# Substitutions in a minibinder against a cyanobacterial pentapeptide repeat protein

The target is a pentapeptide repeat-containing protein from Cyanophyceae.

Target sequence: MADPEHLATLKKGIDFWNRWRQESCISKVDLSGVNLSELSLGGINFSGVDLFEAVLLRVDLSEANLSRANLTGAQLLAADLSAANLSRANLTYAQLGAADLSEANCNRAIFHGADLSATDLSDANLSRAVLTEADLGVADLTDAILKRADLSKADLTGARLCRANLHDAIFEHTILDKADLRGANMPSTAIR

Starting binder sequence: MDELQKLYQILFKSFKAALQAVIEFINENDIDDPAEERELLKAMKRIFRKILKKASEKLKKNQ

In silico complex, binder last:
């Protein structure tokens, strides 16, 4: 449950919030379970914020700093996360259907069991991301970097992986039916 | 807000099925222009986002 003081600070606007985050020494910011759906929060500093099960439907978090954020179970359907920093964020079981993650930094992010179906992940950095059991059906991963990503048991049915860099990615029990791999850099052991 | 969530899930389910069907059609017919394919799929996603926005607006007006 969100801390009322932190929520009140957020309501003072993005510029106030970002100054507060830069100047304060608070190590734990709790926005768990908040509903911020459809808000315009581009560029907001949510680094390390607890957004457990937050409701973020069609939220604008473009260019937001979400590094190390807890987004476990968050509802992010159709959210704009383009160019966001999600490095080391925890998105386990997050619902990201149709979200825009183009150009996002998802280095070492955890997407275990996440719904990423129909997402735009073009040009995203997913190096070392954990995508185990993720639904990536019909996602656009064109030009994405997936070096050393763990795609074990992920469903990539119909995904576009054109020119994706999959070097050293793990494909244990990964579904690739109808995936478009034209120009992708594949490890030789993951052929077919 | 619970109603918005339900409405979005209903609309997304239909959109996902439509997107899958279009991708299957492209693959079965060996359409040989990857840039045009991608632009079509992007256009579908843009239209979907507009549908969600309009649906949200109508839901809020009708409460």
């Amino acid at each position: 449950m969100a801390d009322p003081e932190h929520l009140a600070t957020l309501k003072k606007g993005i510029d106030f919030w970002n100054r507060w985050r830069q100047e304060s020494c608070i190590s734990k910011v709790d926005l768990s379970g908040v509903n911020l759906s459809e808000l315009s929060l581009g560029g907001i500093n949510f680094s390390g914020v607890d957004l457990f099960e937050a409701v973020l439907l069609r939220v604008d978090l473009s260019e937001a700093n979400l590094s190390r954020a807890n987004l476990t179970g968050a509802q992010l359907l159709a959210a704009d996360l383009s160019a966001a920093n999600l490095s080391r964020a925890n998105l386990t079981y997050a619902q990201l259907g149709a979200a825009d993650l183009s150009e996002a930094n998802c280095n070492r992010a955890i997407f275990h069991g996440a719904d990423l179906s129909a997402t735009d992940l073009s040009d995203a950095n997913l190096s070392r991301a954990v995508l185990t059991e993720a639904d990536l059906g019909v996602a656009d991963l064109t030009d994405a970097i997936l070096k050393r990503a763990d795609l074990s048991k992920a469903d990539l049915t119909g995904a576009r992986l054109c020119r994706a860099n999959l070097h050293d990615a793990i494909f244990e029990h990964t579904i690739l039916d109808k995936a478009d791999l034209r120009g992708a850099n594949m490890p030789s052991t993951a052929i077919r | 807000m619970d109603e918005l969530q339900k409405l979005y899930q209903i609309l997304f389910k239909s959109f996902k099925a439509a997107l899958q069907a279009v991708i299957e059609f492209i693959n079965e017919n060996d359409i040989d222009d990857p840039a045009e394919e991608r632009e079509l799929l992007k256009a579908m996603k843009r239209i979907f986002r507009k549908i969600l926005k309009k649906a949200s607006e109508k839901l809020k007006k009708n409460q």

All structures and binding changes described here are computational predictions rather than experimental observations.

## Trial 1: L19F

With L19F, the predicted interaction is essentially undisturbed. On the binder's first helix, Phe19 rests against target Ala118 and Val138 just as leucine does, suggesting that the site accepts a larger hydrophobic group without benefiting from it. The starting design remains the incumbent, or best design so far.

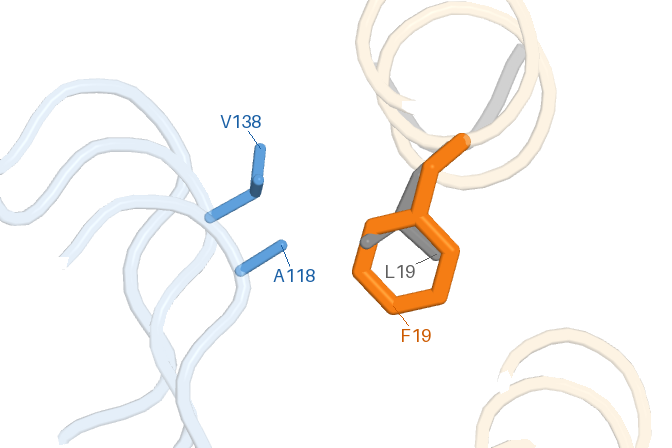
L19F beside target Ala118 and Val138, with the old side chain gray, the new one orange and target residues blue. Here and below, any dashes link polar atoms that lie close in one sampled model; the description keeps to bonds found in a majority of the models.

## Trial 2: F12L

Introducing F12L into the binder lowers its predicted affinity. In the first helix, Phe12 spans target Leu77, Gly97, Ala98, Ser117 and Ala118, whereas leucine no longer reaches Ser117 or Ala118. A broad ring probably covers these mostly small residues better, and Phe12 is kept.

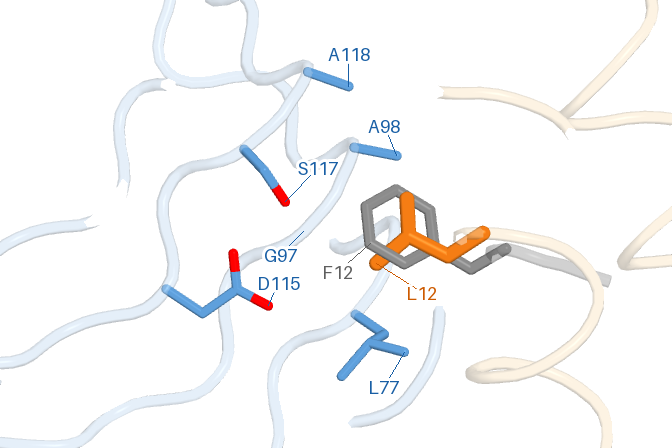
F12L beside target Leu77, Gly97, Ala98, Ser117 and Ala118.

## Trial 3: A35D+R38W+K50Q

Grafting A35D+R38W+K50Q onto the incumbent improves its modelled grip on the target. All three sites lie in the binder's second helix. Ala35 has no stable partner, while Asp35 forms salt bridges with target Arg160 and Arg182. Binder Arg38 pairs with target Asp140 and hydrogen-bonds to Ser122, but sits near the similarly charged Arg160. Trp38 instead lies against target Val138, Asp140 and Arg160. Position 50 makes no lasting contact before or after.

Exchanging repulsion for attraction near target Arg160, together with aromatic packing, plausibly explains the gain, although no substitution can be credited individually. All three are carried forward.

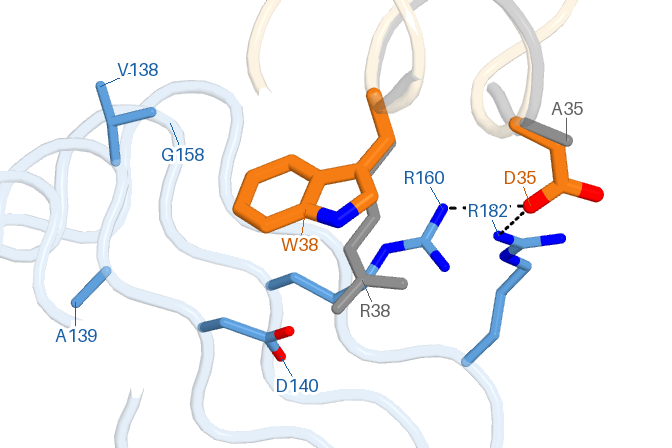
R38W and A35D beside target Val138, Asp140, Arg160 and Arg182, with the old binder superimposed on the new pose.

## Trial 4: L4K+L19V+K45L

In comparison to the incumbent, the binder carrying L4K+L19V+K45L shows a large loss of predicted affinity. In the incumbent, Leu4 grazes target Glu38, Leu19 meets target Val138, and Lys45, on the second helix, meets target Ala118. The variant cannot be placed reliably on the target, so its contacts and the responsible substitution are unknown. It is discarded.

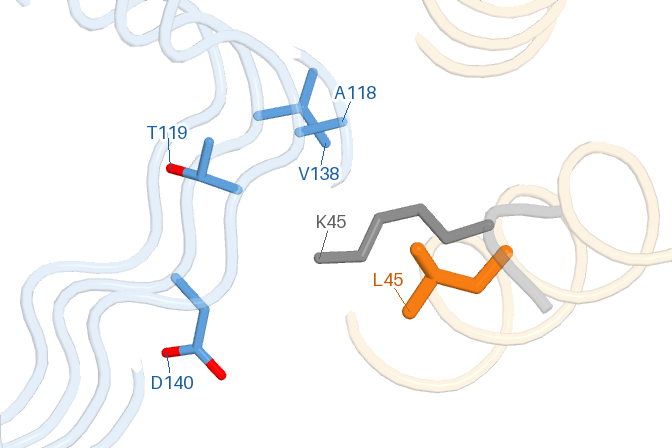
K45L superimposed on the earlier pose, near target Ala118, Thr119, Val138 and Asp140.

## Trial 5: Y8F

Due to Y8F, the predicted interaction is severely undermined. Tyr8, on the binder's first helix, nestles against target Leu57, Arg58 and Leu77, and the variant has no dependable binding pose. Only a hydroxyl is removed, so its polarity may matter beside target Glu38 and Arg58. However, the hydrogen bonds it makes to them in the starting design are not evident in the incumbent, leaving the size of the loss unexplained. Tyr8 stays.

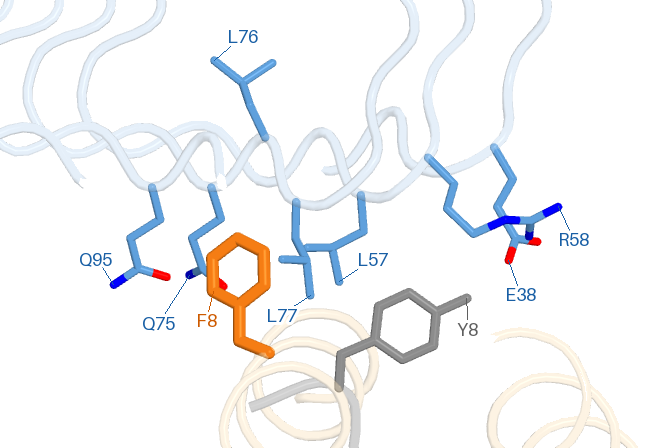
Y8F superimposed on the earlier pose, near target Glu38, Leu57, Arg58 and Leu77.

## Trial 6: F48L

Introducing F48L into the binder sharply lowers its predicted affinity. Phe48, in the second helix, sits against target Ala98, which leucine only brushes. Binder Phe12, Ile23 and Leu52 also lose their respective contacts with target Asp115, Lys178 and Leu77. The ring may supply the reach needed to meet a small alanine and seat both helices. Phe48 is retained.

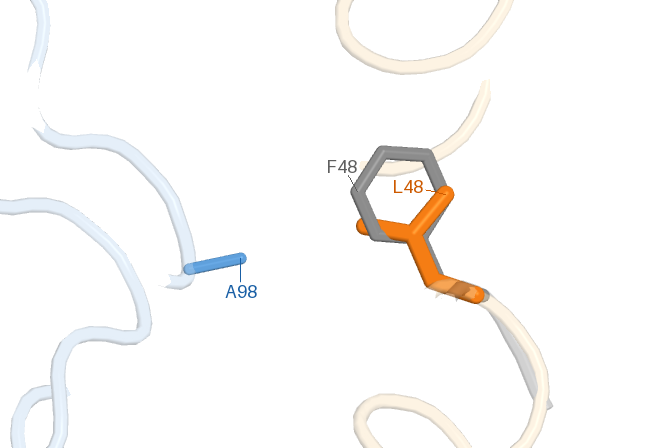
F48L beside target Ala98.

## Trial 7: F15R+R49Q+L52M

Grafting F15R+R49Q+L52M onto the incumbent greatly loosens its modelled grip. Beforehand, binder Phe15 and Leu52 contact target Ala118 and Leu77, respectively, and binder Arg49 hydrogen-bonds to the target backbone at Ala98. No reliable arrangement emerges afterward. A charge in place of nonpolar Phe15 could be costly, but the three effects cannot be separated. None is adopted.

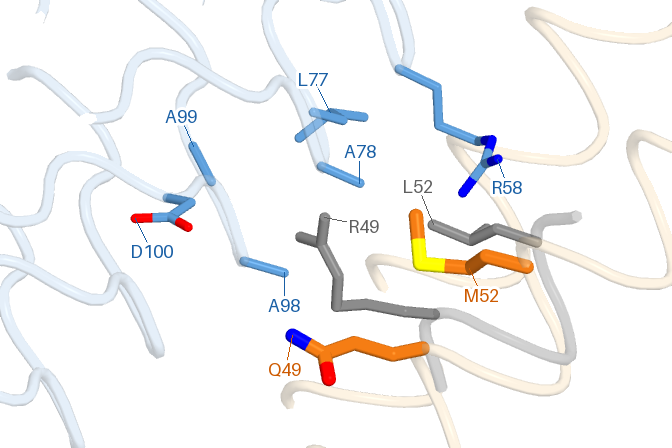
R49Q and L52M beside target Arg58, Leu77, Ala78 and Ala98.

## Trial 8: R49L

In comparison to the incumbent, the binder carrying R49L shows a gain in predicted affinity. This second-helix position gives up its hydrogen bond to the backbone of target Ala98, and leucine only skims target Ala78 and Ala98. Such light contact does not itself explain the gain. Possibly the hydrogen bond fails to repay the cost of stripping water from arginine beside these nonpolar residues. R49L joins the incumbent.

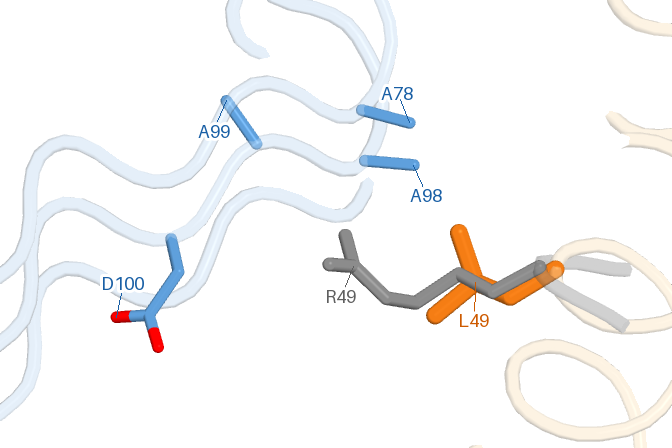
R49L beside target Ala78, Ala98, Ala99 and Asp100.

## Trial 9: M1E+Y8F+I23L

Due to M1E+Y8F+I23L, the computed interaction is greatly weakened. The incumbent's terminal Met1 has no regular partner, its Tyr8 lies on target Leu57, Arg58 and Leu77, and its first-helix Ile23 meets target Lys178. The variant's placement is uncertain. The loss agrees with that for Y8F alone, though the other substitutions may contribute, and the incumbent stands.

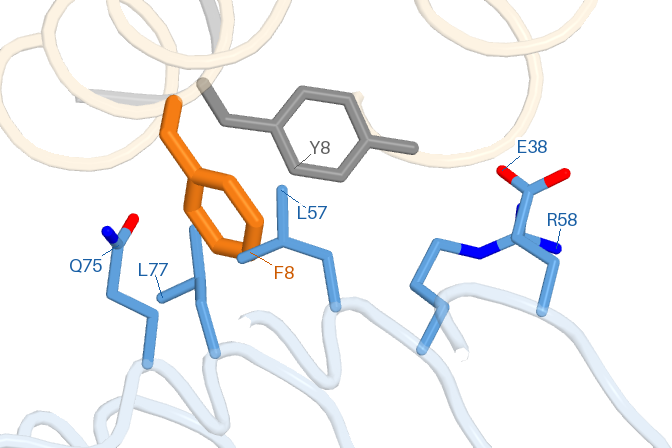
Y8F superimposed on the earlier pose, near target Glu38, Leu57, Arg58 and Leu77.

## Trial 10: Q5V+I23D+K45Y

Introducing Q5V+I23D+K45Y into the binder steeply lowers its expected affinity. In the incumbent, first-helix Gln5 hydrogen-bonds to target Gln75, Ile23 contacts target Lys178, and Lys45 lies along target Ala98 while hydrogen-bonding to the Ala118 backbone. Valine cannot reproduce glutamine's side-chain hydrogen bond, and tyrosine lacks lysine's flexibility. Without a trustworthy pose, these remain possible causes only. The variant is dropped.

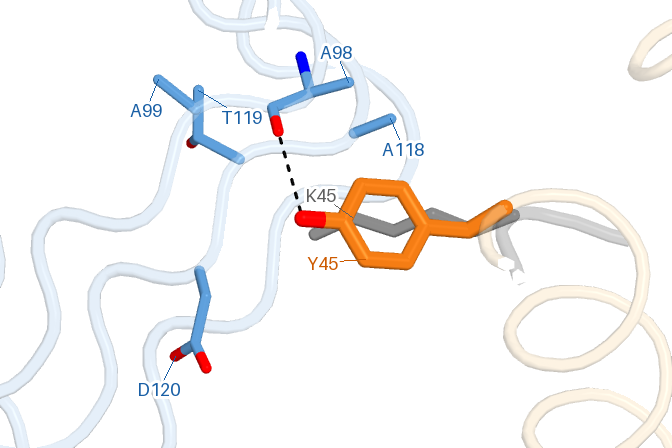
K45Y beside target Ala98, Ala118, Thr119 and Asp120.

## Trial 11: M1G+Y8F+L19E

Grafting M1G+Y8F+L19E onto the incumbent loosens its predicted grip. Binder Gly1 faintly contacts target Asn35, Phe8 preserves the packing against target Leu57, Arg58 and Leu77, and Glu19 still meets target Val138. Binder Phe12 loses target Asp115. The missing hydroxyl or a carboxylate against valine may be responsible, but the contacts do not show why this loss is milder than in the earlier Y8F trials. The incumbent is unchanged.

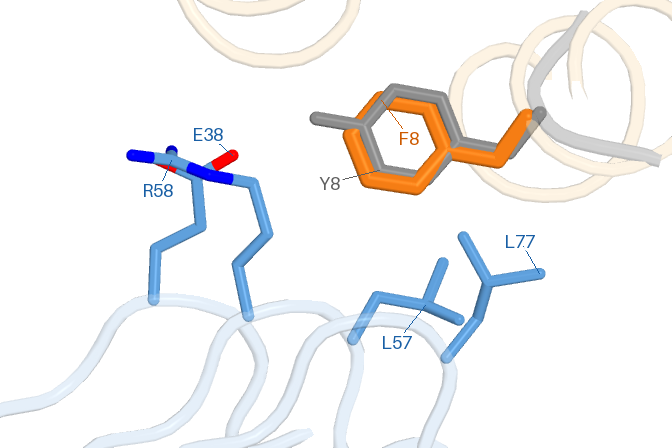
Y8F beside target Glu38, Leu57, Arg58 and Leu77.

## Trial 12: L19F+K45Y+L49M

In comparison to the incumbent, the binder carrying L19F+K45Y+L49M shows a large loss of computed affinity. The incumbent's Leu19 meets target Val138, its Lys45 bonds to the target backbone at Ala118, and its Leu49 grazes target Ala78 and Ala98. The variant lacks a well-defined pose and is set aside. Because L19F alone is neutral in the starting design, K45Y or L49M seems the likelier cause.

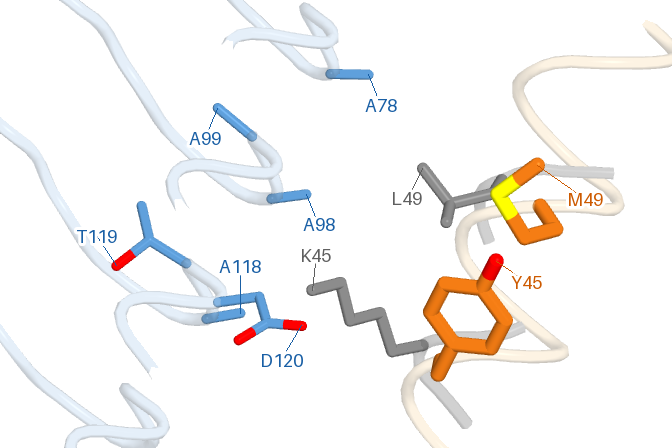
K45Y and L49M superimposed on the earlier pose, near target Ala78, Ala98, Ala118 and Asp120.

## Trial 13: M1R+Y8E+L41S

Due to M1R+Y8E+L41S, the predicted interaction is badly undermined. Binder Met1 has no persistent contact to lose, but Y8E removes the ring covering target Leu57, Arg58 and Leu77, and L41S shortens a second-helix side chain touching target Val138. Lost hydrophobic packing is a reasonable inference, although the new contacts cannot be resolved. These substitutions are not kept.

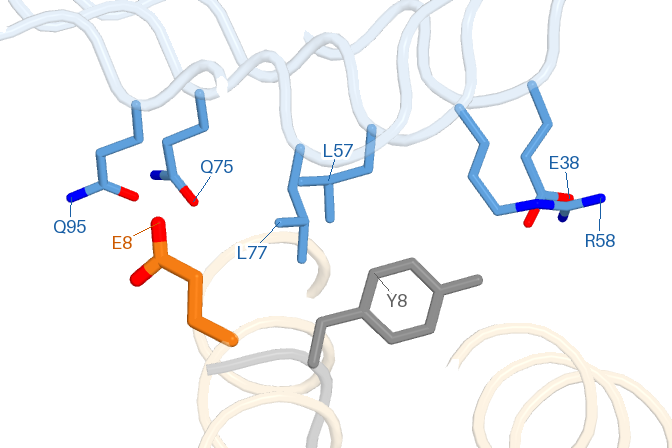
Y8E superimposed on the earlier pose, near target Glu38, Leu57, Arg58 and Leu77.

## Trial 14: L19F+D35E+K45E

Introducing L19F+D35E+K45E into the binder greatly lowers its predicted affinity. L19F enlarges the side chain facing target Val138, and D35E lengthens the acid paired with target Arg160 and Arg182. K45E removes the hydrogen-bond donor to target Ala118 and may bring a negative charge near target Asp120. With no credible pose, the cause remains open, and the incumbent is retained.

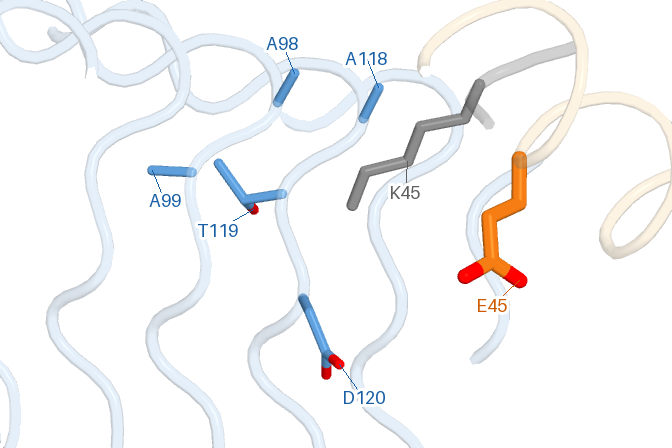
K45E superimposed on the earlier pose, near target Ala98, Ala118, Thr119 and Asp120.

## Trial 15: L4M+D35L+S56N

Grafting L4M+D35L+S56N onto the incumbent severely loosens its modelled grip. Binder Met4 loses leucine's marginal contact with target Glu38, and second-helix Asn56 merely rests against that glutamate, to which Ser56 hydrogen-bonds. Binder Leu35 forfeits the salt bridges to target Arg160 and Arg182. These polar losses probably outweigh new contacts such as a hydrogen bond from binder Tyr8 to target Glu38, though their shares are unknown. The variant is rejected.

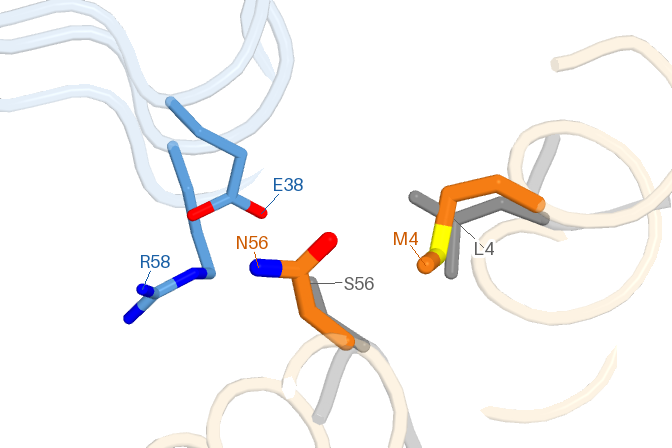
S56N and L4M beside target Glu38 and Arg58.

## Final design: A35D+R38W+R49L+K50Q

The best design combines the substitutions of trials 3 and 8. It has a confidently modelled interface and is predicted to bind better than the starting design.

Final binder sequence: MDELQKLYQILFKSFKAALQAVIEFINENDIDDPDEEWELLKAMKRIFLQILKKASEKLKKNQ

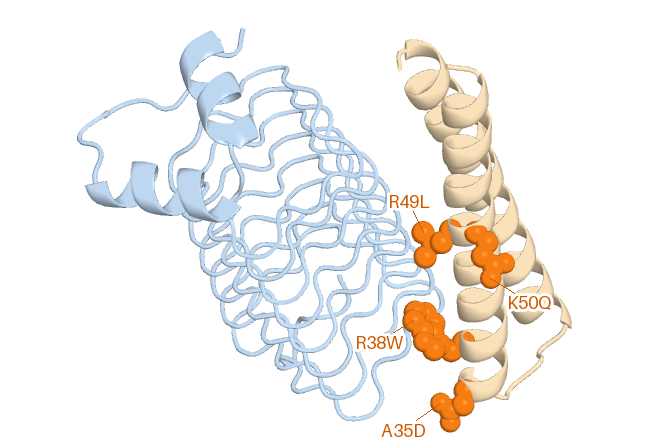
The final complex, with the target pale blue, the binder pale orange and the side chains changed by A35D+R38W+R49L+K50Q as orange spheres.

## What the predictions favor

The predictions favor aromatic side chains across this target's loops: binder Tyr8 over target Leu57, Arg58 and Leu77, Phe12 over target Leu77 and Gly97, and Phe48 against target Ala98. Single substitutions support each choice, and also favor leucine over arginine at binder position 49. Position 19 accepts leucine or, in the starting design, phenylalanine.

Around target Arg160 and Arg182, an acid at binder position 35 and tryptophan at 38 are favored, on evidence from combined substitutions. The final model also pairs binder Lys16 with target Asp115 and Asp135, and binder Lys60 with target Glu38, though neither lysine is tested. Binder Lys45 appears worth preserving, since every variant replacing it fares far worse, albeit always alongside other changes.

The predictions argue against shrinking the aromatic residues at binder positions 12 and 48 or removing the Tyr8 hydroxyl and, more tentatively, against placing positive charge beside target Arg160 or charged groups on the nonpolar contacts.